Designing an antibody Fv against a DUF493 family protein

How can one binder suit a surface that is greasy in one place and charged in the next? This site on a DUF493 family protein from an unclassified Halobacteriovorax sets aromatic and aliphatic side chains, drawn from helices, strands and the C-terminal tail, beside a polar, lysine-rich loop. A binder must cover the nonpolar parts without stranding polar groups away from water.

Target sequence: MVTELEEFKALLDDQYTWPAPYLFKFIVPKEELKTLETLVEGNQITEKPSKHGKYIAVSFTAVCNSSDIVLDMYKKVSTIPGILSL

Starting Fv: VH: EVQLVQSGAEVKKPGSSVKVSCKASGYNALISVYHWVRQAPGQGLEWIGYIDAIFGQTKYAQKFQGRVTLTSDKSTSTAYMELSSLRSEDTAVYYCARLTVDTIEEAVWGQGTTVTVSS VL: DIQMTQSPSSLSASVGDRVTITCRASEHIDDDLSWYQQKPGKVPKLLIYNADSLDEGVPSRFSGSGSGTDFTLTISSLQPEDVATYYCQHFDIFPWTFGQGTRLEIK

Predicted structure:
Amino acid sequence: MVTELEEFKALLDDQYTWPAPYLFKFIVPKEELKTLETLVEGNQITEKPSKHGKYIAVSFTAVCNSSDIVLDMYKKVSTIPGILSL
Amino acid sequence: EVQLVQSGAEVKKPGSSVKVSCKASGYNALISVYHWVRQAPGQGLEWIGYIDAIFGQTKYAQKFQGRVTLTSDKSTSTAYMELSSLRSEDTAVYYCARLTVDTIEEAVWGQGTTVTVSS
Amino acid sequence: DIQMTQSPSSLSASVGDRVTITCRASEHIDDDLSWYQQKPGKVPKLLIYNADSLDEGVPSRFSGSGSGTDFTLTISSLQPEDVATYYCQHFDIFPWTFGQGTRLEIK
Repeated sequence: MVTELEEFKALLDDQYTWPAPYLFKFIVPKEELKTLETLVEGNQITEKPSKHGKYIAVSFTAVCNSSDIVLDMYKKVSTIPGILSL
Repeated sequence: EVQLVQSGAEVKKPGSSVKVSCKASGYNALISVYHWVRQAPGQGLEWIGYIDAIFGQTKYAQKFQGRVTLTSDKSTSTAYMELSSLRSEDTAVYYCARLTVDTIEEAVWGQGTTVTVSS
Repeated sequence: DIQMTQSPSSLSASVGDRVTITCRASEHIDDDLSWYQQKPGKVPKLLIYNADSLDEGVPSRFSGSGSGTDFTLTISSLQPEDVATYYCQHFDIFPWTFGQGTRLEIK
């Protein structure tokens, strides 16, 4: 776990010069959309228009000051049951 | 654009294990979810499972539960599928893929890895 | 697990024909269905997602329809390059299963 997080931080730091915009993309169960919106407060999410299905694809871009902010966002949203990253 | 590049063909004996790698490369090569699908000769596509490399979750089709292990290494953007207790029926082309429900992500398939199980 | 049953298993048609392939889900999956094309010796390629939405770059002769349990892929005017096996796949609840495939050939 800790080693995996350190490796992910290194990958992010290799690919980005902070601060930088980072695009977050997820699939969430429809009933958890409000929970996601609350957890990502202050970020305008974009969702694919859908009249159907049990899941919604969502995205938003946030300017992150460091890779730690990216990891914190993933940790925060990981509490949503049924969420998948894109 | 993202590419998925898989490890080379394997010839294995019954009862052994195989580990196939799938490396994401190219512009913006951070892939979060890797799906694994196989195709036996002359047969259709069969979903094996996925790993979410970000959230650390796996899910396996019931048929493979207990024999498959999906792992990932974020530092190399590589996913792995290990299938144990190999049988001749496991002879197939194994694909890693990003399967998508919309156009936010482009669907991407690896080139496939042929695993042949023979005595 | 949700099973996807395609019909027919194989078919032959002439260039210019209208081709229809069906897919039935064992449970209601709303519109959570994709169609894939796999040409001989190639990897699968997404054609249609959400039952009726064409993926970018897919020729307009391909169309999809249906919801719930019954879905259809239509090729309005068959071309020689459409020789392939076609698979439906649901992406409702895991596991995301595929239909057994429909092999399409030119007469």

Every structure and binding outcome here comes from prediction, and nothing has been measured. Numbering runs sequentially along each chain, without an antibody scheme. Binder residues are marked heavy-chain or light-chain. Each mutant is made from and compared with the current lead, which at first is the starting Fv.

Light-chain Asp32, in CDR-L1, only grazes target Gly53 and Lys54. What impact does Asp32His have on predicted binding strength?

Result: Predicted strength is essentially unaffected. The histidine brushes target Ser50, Gly53 and Tyr55, so it probably just trades one marginal contact for another. The swap is dropped.

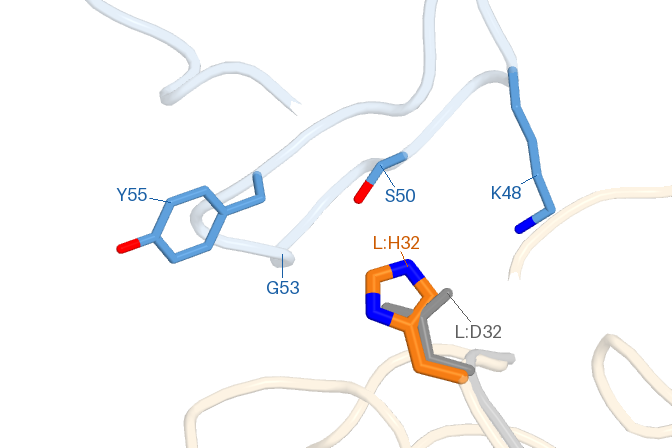
Light-chain Asp32His near target Lys48, Ser50, Gly53 and Tyr55, with the old binder overlaid on the new pose, the old side chain gray, the new one orange and target residues blue. In every panel, a dashed line is a polar contact in that particular model; a bond that most other predictions lack is treated as absent in the text.

Heavy-chain Ile104, in CDR-H3, rests against target Lys25 and Ala57. Does Ile104Phe strengthen the binder's modelled hold?

Result: No, modelled binding stays roughly where it was, and isoleucine remains. The ring additionally reaches target Val58, Ser59 and Leu86, while heavy-chain Leu30 leaves target Leu11. Extra bulk here seems tolerated but unrewarded.

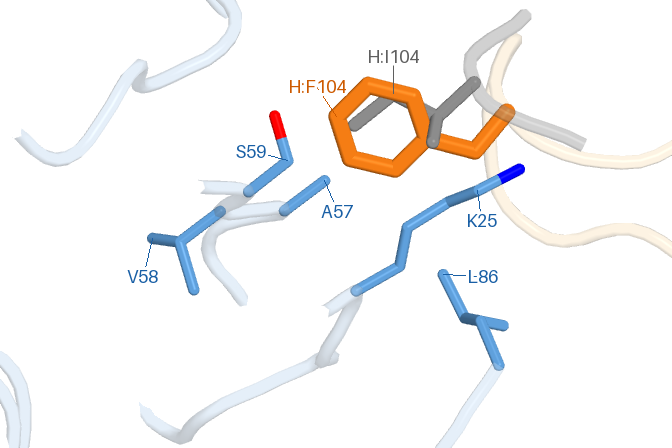
Heavy-chain Ile104Phe with target Lys25, Ala57, Val58, Ser59 and Leu86.

Heavy-chain Asp102, in CDR-H3, lies against target Lys48, and light-chain Asp32 skims target Gly53 and Lys54. Is heavy-chain Asp102Glu/light-chain Asp32Glu enhancing, neutral or detrimental for computed affinity?

Result: Neutral, so neither swap is kept. Light-chain Glu32 hydrogen-bonds to the backbone of target Lys54, but the pose shifts and heavy-chain Glu102 hardly reaches target Lys48 and Ser50. Gains and losses from the longer acids may cancel.

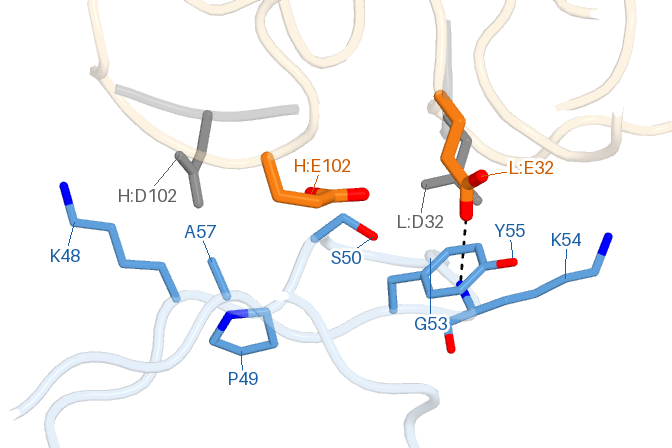
Heavy-chain Asp102Glu/light-chain Asp32Glu near target Lys48, Ser50, Gly53 and Lys54.

Light-chain Asp32Asn removes the charge from that same aspartate beside target Gly53 and Lys54. What verdict would you give it?

Result: Neutral; predicted binding is flat, and the current lead stands. The asparagine makes only glancing contact with target Lys48 and Ser50. A new hydrogen bond from light-chain Asn50 to target Lys48 brings no evident benefit.

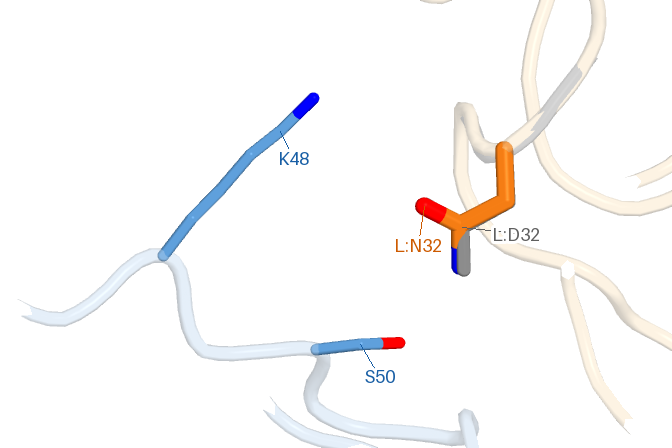
Light-chain Asp32Asn beside target Lys48 and Ser50, with the old binder overlaid on the new pose.

Light-chain Ile93, in CDR-L3, just reaches target Lys54. Would the binder be expected to bind better or worse after Ile93Val?

Result: Neither, it should be similar, and the swap is set aside. Valine settles against target Lys54, but such contact with a flexible lysine is probably worth little.

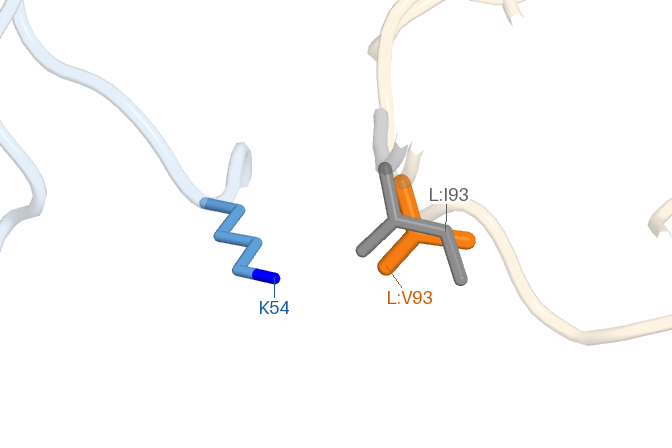
Light-chain Ile93Val next to target Lys54.

Heavy-chain Ile54, in CDR-H2, contacts target Phe8, Tyr74 and Ser85, while light-chain Phe94, in CDR-L3, leans on target Leu84. How does heavy-chain Ile54Glu/light-chain Phe94Met affect predicted binding strength?

Result: Predicted strength decreases, and both swaps are dropped. The complex cannot be placed reliably, so its contacts are unknown. Putting a charge against aromatic rings is a plausible cost, though the methionine could also be responsible.

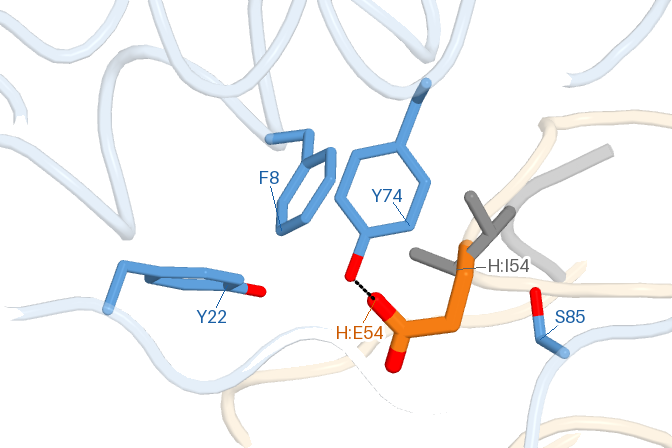
Heavy-chain Ile54Glu with target Phe8, Tyr22, Tyr74 and Ser85.

Light-chain Asn50, in CDR-L2, has no consistent partner on the target. Does Asn50Ser strengthen the predicted hold?

Result: No, predicted binding is about level, and asparagine stays. Serine finds no lasting partner either. The pose moves, with CDR-H3 gaining contact at target Ser50 and Lys51 while giving some up at Lys25 and Ile27, perhaps an even exchange.

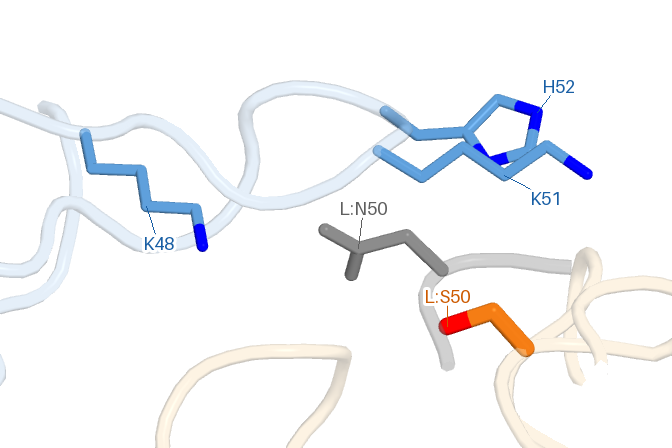
Light-chain Asn50Ser with target Lys48, Lys51 and His52.

Heavy-chain Phe55, in CDR-H2, sits in a largely nonpolar patch formed by target Phe26, Tyr74, Val77, Ser78, Ile83, Leu84 and Ser85. For modelled affinity, is Phe55Ala enhancing, neutral or detrimental?

Result: Detrimental, and the mutant is discarded. No trustworthy pose emerges. A methyl group is probably too small to cover the surface that the ring shields from water.

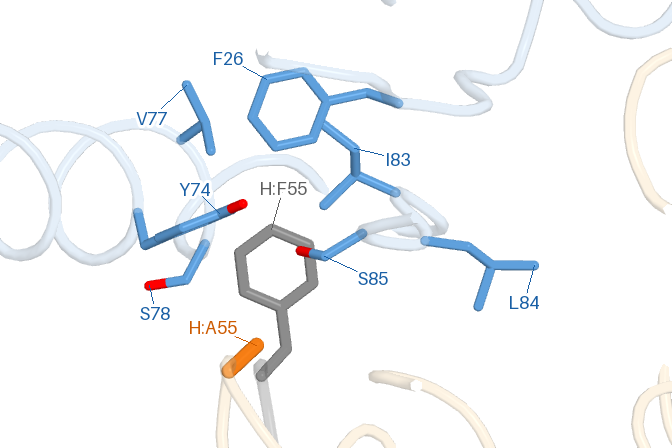
Heavy-chain Phe55Ala among target Phe26, Tyr74, Val77, Ser78 and Ile83 to Ser85.

Heavy-chain Phe55Leu replaces the same ring, in the same patch around target Tyr74, with a branched aliphatic group. What is your verdict?

Result: Favourable; predicted binding goes up, and this mutant becomes the current lead. Leucine keeps only target Tyr74, Ser78 and Ser85, but heavy-chain Gln57 gains a hydrogen bond to the backbone of target Ser78. Leucine may supply nonpolar bulk that alanine lacks while letting the loop seat more comfortably than phenylalanine does.

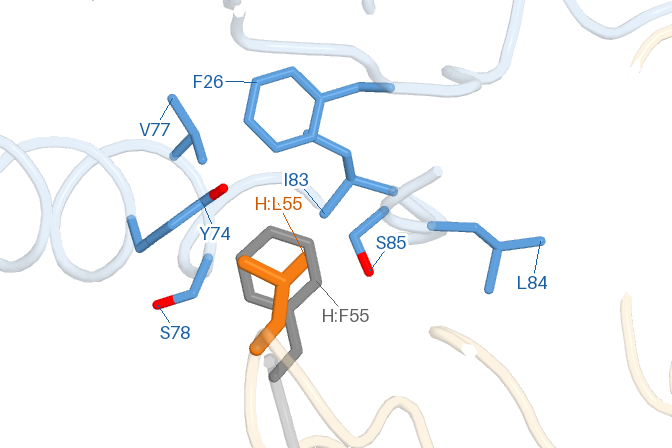
Heavy-chain Phe55Leu among target Phe26, Tyr74, Val77, Ser78 and Ile83 to Ser85.

Heavy-chain Leu30, in CDR-H1, has no stable target contact in the current lead. Should binding be better or worse after Leu30Arg?

Result: Better, by prediction, and the swap is carried forward. Arginine has no stable contact either, so its own contacts do not explain the gain. Elsewhere, heavy-chain Asp102 gains a hydrogen bond to target Ser50, and heavy-chain Ser75 meets target Leu11.

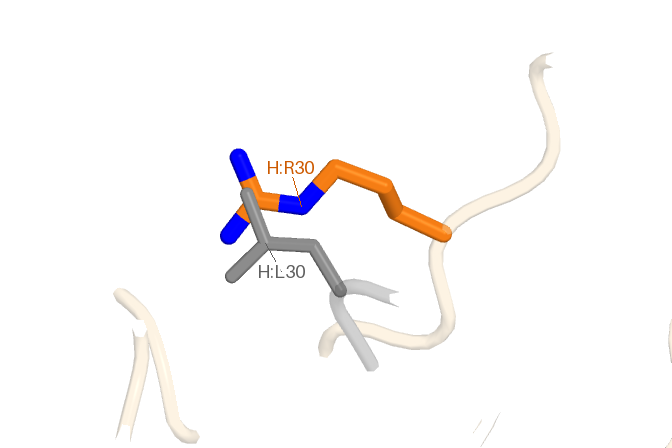
Heavy-chain Leu30Arg, with no target residue near enough to draw.

Heavy-chain Ile54 now touches target Tyr74 and Ser85, and light-chain Asn50 touches target His52. What does heavy-chain Ile54Gly/light-chain Asn50Phe do to computed binding strength?

Result: Computed strength decreases, and the current lead stands. Glycine scarcely meets the isoleucine's partners, although phenylalanine spreads over target His52, Lys54 and Tyr55. Lost packing and a looser CDR-H2 may outweigh that gain, but the two swaps cannot be separated.

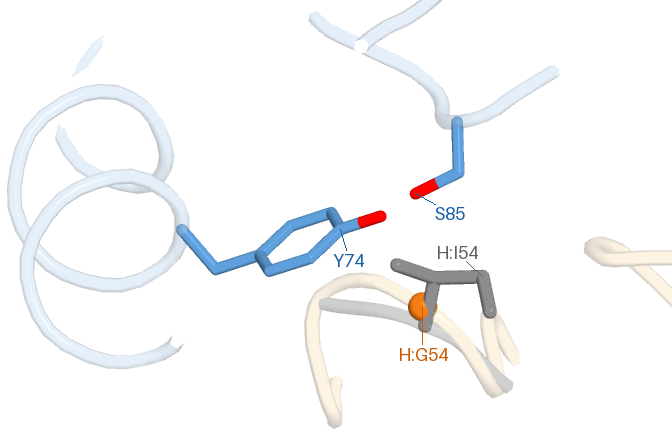
Heavy-chain Ile54Gly beside target Tyr74 and Ser85.

Heavy-chain Ser32, in CDR-H1, nestles against target Ser85 and Leu86, hydrogen-bonding to the latter's backbone. Light-chain Tyr49, in the framework, hydrogen-bonds to target Lys51. Does heavy-chain Ser32Gly/light-chain Tyr49Trp tighten the modelled grip?

Result: No, modelled binding gets weaker, and neither swap stays. Glycine only skims the tail, tryptophan has no regular partner, and heavy-chain Asp102 loses target Ser50. Each swap removes a hydroxyl from a hydrogen-bonding residue, so either could be costly.

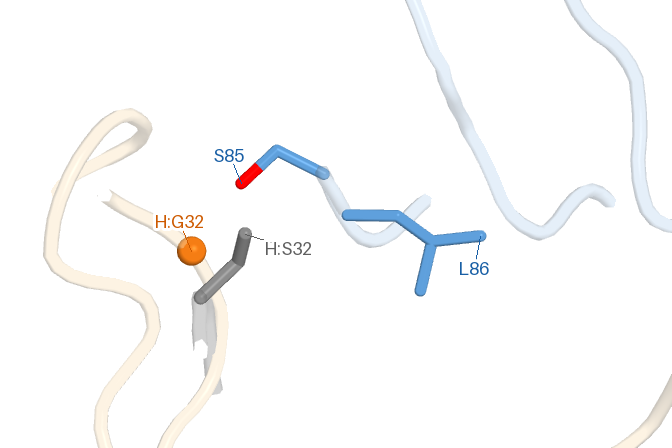
Heavy-chain Ser32Gly beside target Ser85 and Leu86.

Heavy-chain Thr103, in CDR-H3, grazes target Lys51, while light-chain Ile93 now lacks a steady contact. Would you class heavy-chain Thr103Asp/light-chain Ile93Pro as enhancing, neutral or detrimental for predicted affinity?

Result: Enhancing, and both swaps enter the current lead. The aspartate lies against target Lys51 and hydrogen-bonds to its backbone. Proline has no steady contact, but neighbouring light-chain Asp92 gains a hydrogen bond to target Tyr55. An acid plausibly suits this basic loop, and proline may stiffen CDR-L3, though neither is tested alone.

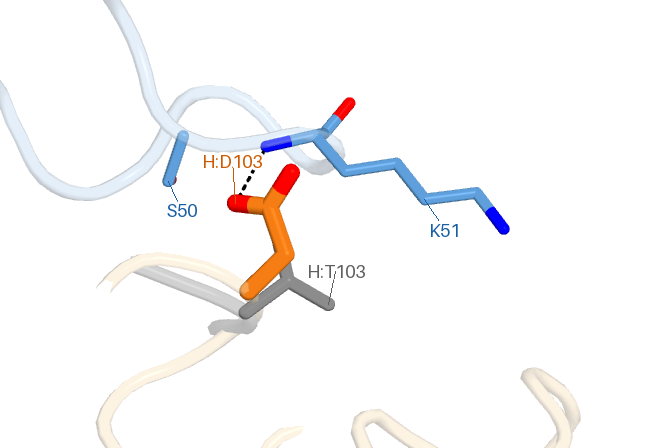
Heavy-chain Thr103Asp with target Ser50 and Lys51.

Heavy-chain Asp52, in CDR-H2, hydrogen-bonds to both the side chain and the backbone of target Ser85. What verdict does Asp52Gly earn?

Result: Unfavourable; predicted binding goes down sharply, and aspartate is retained. Glycine makes no lasting contact, heavy-chain Ser32 loses its bond to target Leu86, and heavy-chain Tyr50 leaves target Leu84. The aspartate probably positions the tail for its neighbours as well.

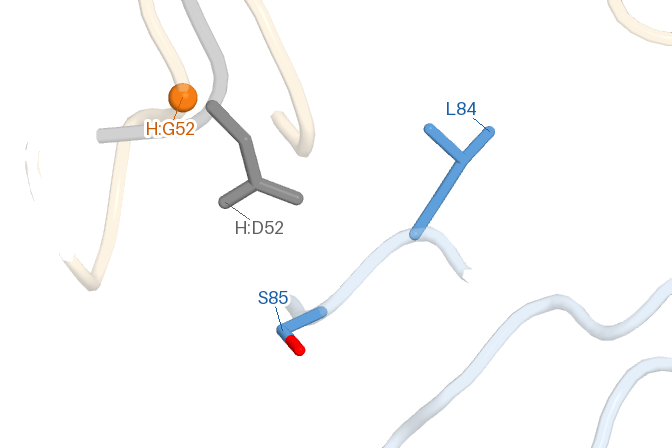
Heavy-chain Asp52Gly with target Leu84 and Ser85.

Heavy-chain Val101, in CDR-H3, presses on the target's strand residues Ile27 and Tyr55. Would you expect better or worse binding after Val101Asp?

Result: Worse, according to the prediction, so valine stays. Aspartate only brushes target Lys25 and Leu86. The pose shifts, giving heavy-chain Arg30 new hydrogen bonds but breaking bonds made by heavy-chain Ser32 and Asp102. A carboxylate is probably a poor match for the nonpolar surface that valine covers.

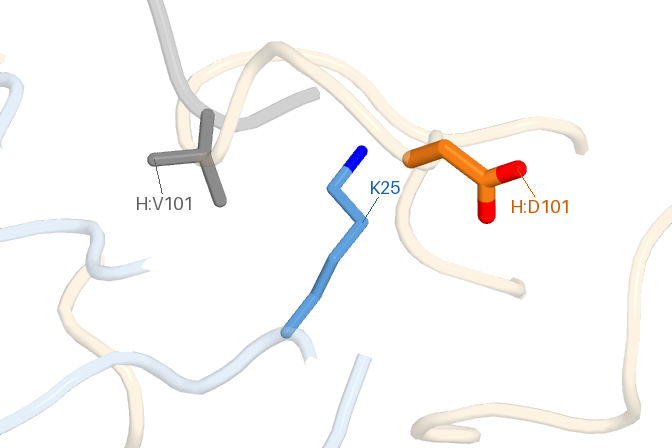
Heavy-chain Val101Asp near target Lys25, with the old binder overlaid on the new pose.

Heavy-chain Ile54 still rests on target Tyr74 and Ser85. What is the impact of Ile54Leu on expected binding strength?

Result: Expected strength is about unchanged, and isoleucine is kept. Leucine holds the same partners and adds target Phe8, suggesting that either branching pattern serves at this size.

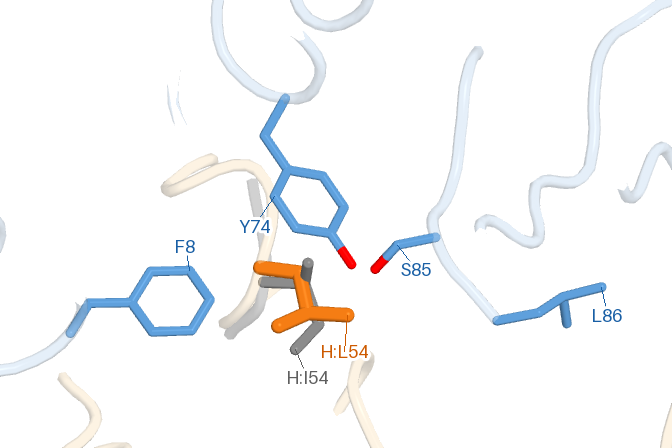
Heavy-chain Ile54Leu with target Phe8, Tyr74, Ser85 and Leu86.

Heavy-chain Asn28, in CDR-H1, has no consistent contact, whereas heavy-chain Ile104 now meets target Ile27, Ser50, Ala57 and Leu86. Does heavy-chain Asn28Gly/Ile104Leu strengthen the computed hold?

Result: No, computed binding stays much the same, and the pair is not adopted. Glycine also lacks a partner. Leucine exchanges target Leu86 for Lys48 and Tyr55, probably providing comparable cover.

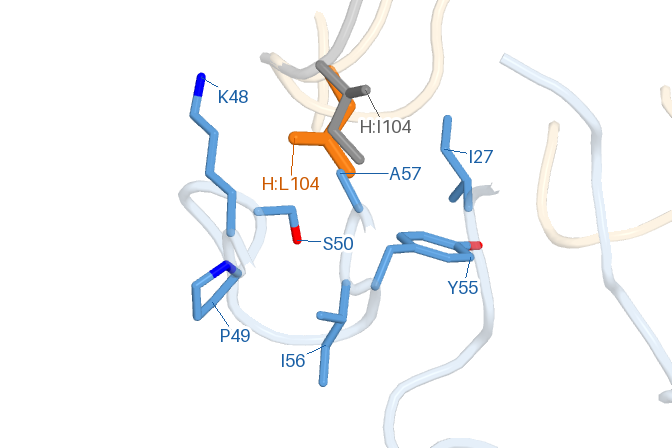
Heavy-chain Ile104Leu, from the paired swap, near target Ile27, Lys48, Ser50, Tyr55 and Ala57.

Starting from those same isoleucine contacts, is heavy-chain Ile104Leu alone enhancing, neutral or detrimental for predicted affinity?

Result: Neutral, leaving the current lead in place. Leucine again meets target Ile27, Lys48, Ser50, Tyr55 and Ala57, which suggests that heavy-chain Asn28Gly masks neither a gain nor a loss in the paired mutant.

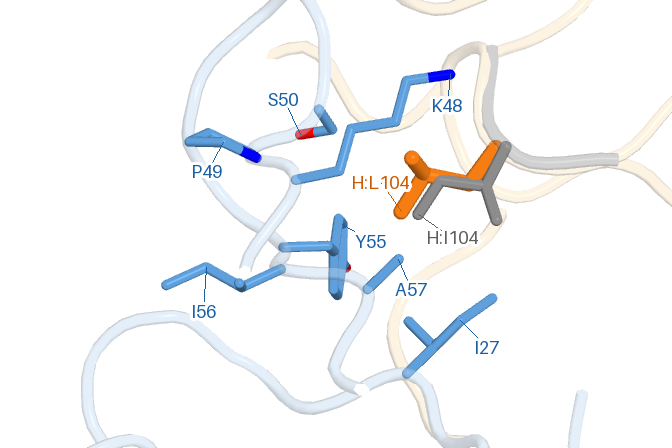
Heavy-chain Ile104Leu alone, near target Ile27, Lys48, Ser50, Tyr55 and Ala57.

The best design overall carries heavy-chain Leu30Arg/Phe55Leu/Thr103Asp and light-chain Ile93Pro. It is predicted to bind far better than the starting Fv, although confidence in its modelled interface is only moderate.

Final Fv: VH: EVQLVQSGAEVKKPGSSVKVSCKASGYNARISVYHWVRQAPGQGLEWIGYIDAILGQTKYAQKFQGRVTLTSDKSTSTAYMELSSLRSEDTAVYYCARLTVDDIEEAVWGQGTTVTVSS VL: DIQMTQSPSSLSASVGDRVTITCRASEHIDDDLSWYQQKPGKVPKLLIYNADSLDEGVPSRFSGSGSGTDFTLTISSLQPEDVATYYCQHFDPFPWTFGQGTRLEIK

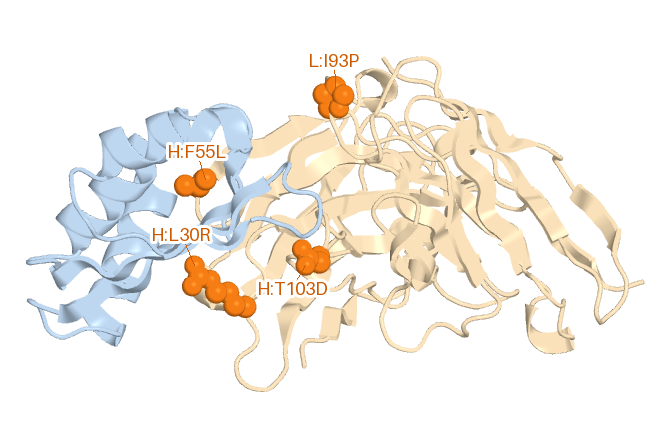
The whole final complex, with the target pale blue, the binder pale orange and side chains that differ from the start shown as orange spheres.

What does this target want from a binder? At its tail, the predictions favour hydrogen-bonding partners, above all heavy-chain Asp52 for target Ser85. Heavy-chain Ser32 bonds to the backbone of target Leu86, as does heavy-chain Arg30 in the final model. Beside target Tyr74, they favour medium aliphatic groups: isoleucine or leucine at heavy-chain 54, and leucine over phenylalanine over alanine at heavy-chain 55. Over target Ile27 they favour nonpolar heavy-chain Val101, while heavy-chain 104 accepts isoleucine, leucine or phenylalanine.

Along the target's basic loop, the favoured design presents acids. Heavy-chain Asp102 and Asp103 hydrogen-bond to the stretch from target Ser50 to His52, and light-chain Asp30 and Asp32 form salt bridges with target Lys54, though swaps at light-chain 32 make little difference in the starting Fv.

The predictions argue against stripping heavy-chain 52 or 55 down to a minimal residue and against an acid at heavy-chain 101. Less certainly, because the evidence comes from paired swaps, they also discourage glycine or glutamate at heavy-chain 54 and removing the hydroxyls of heavy-chain Ser32 and light-chain Tyr49.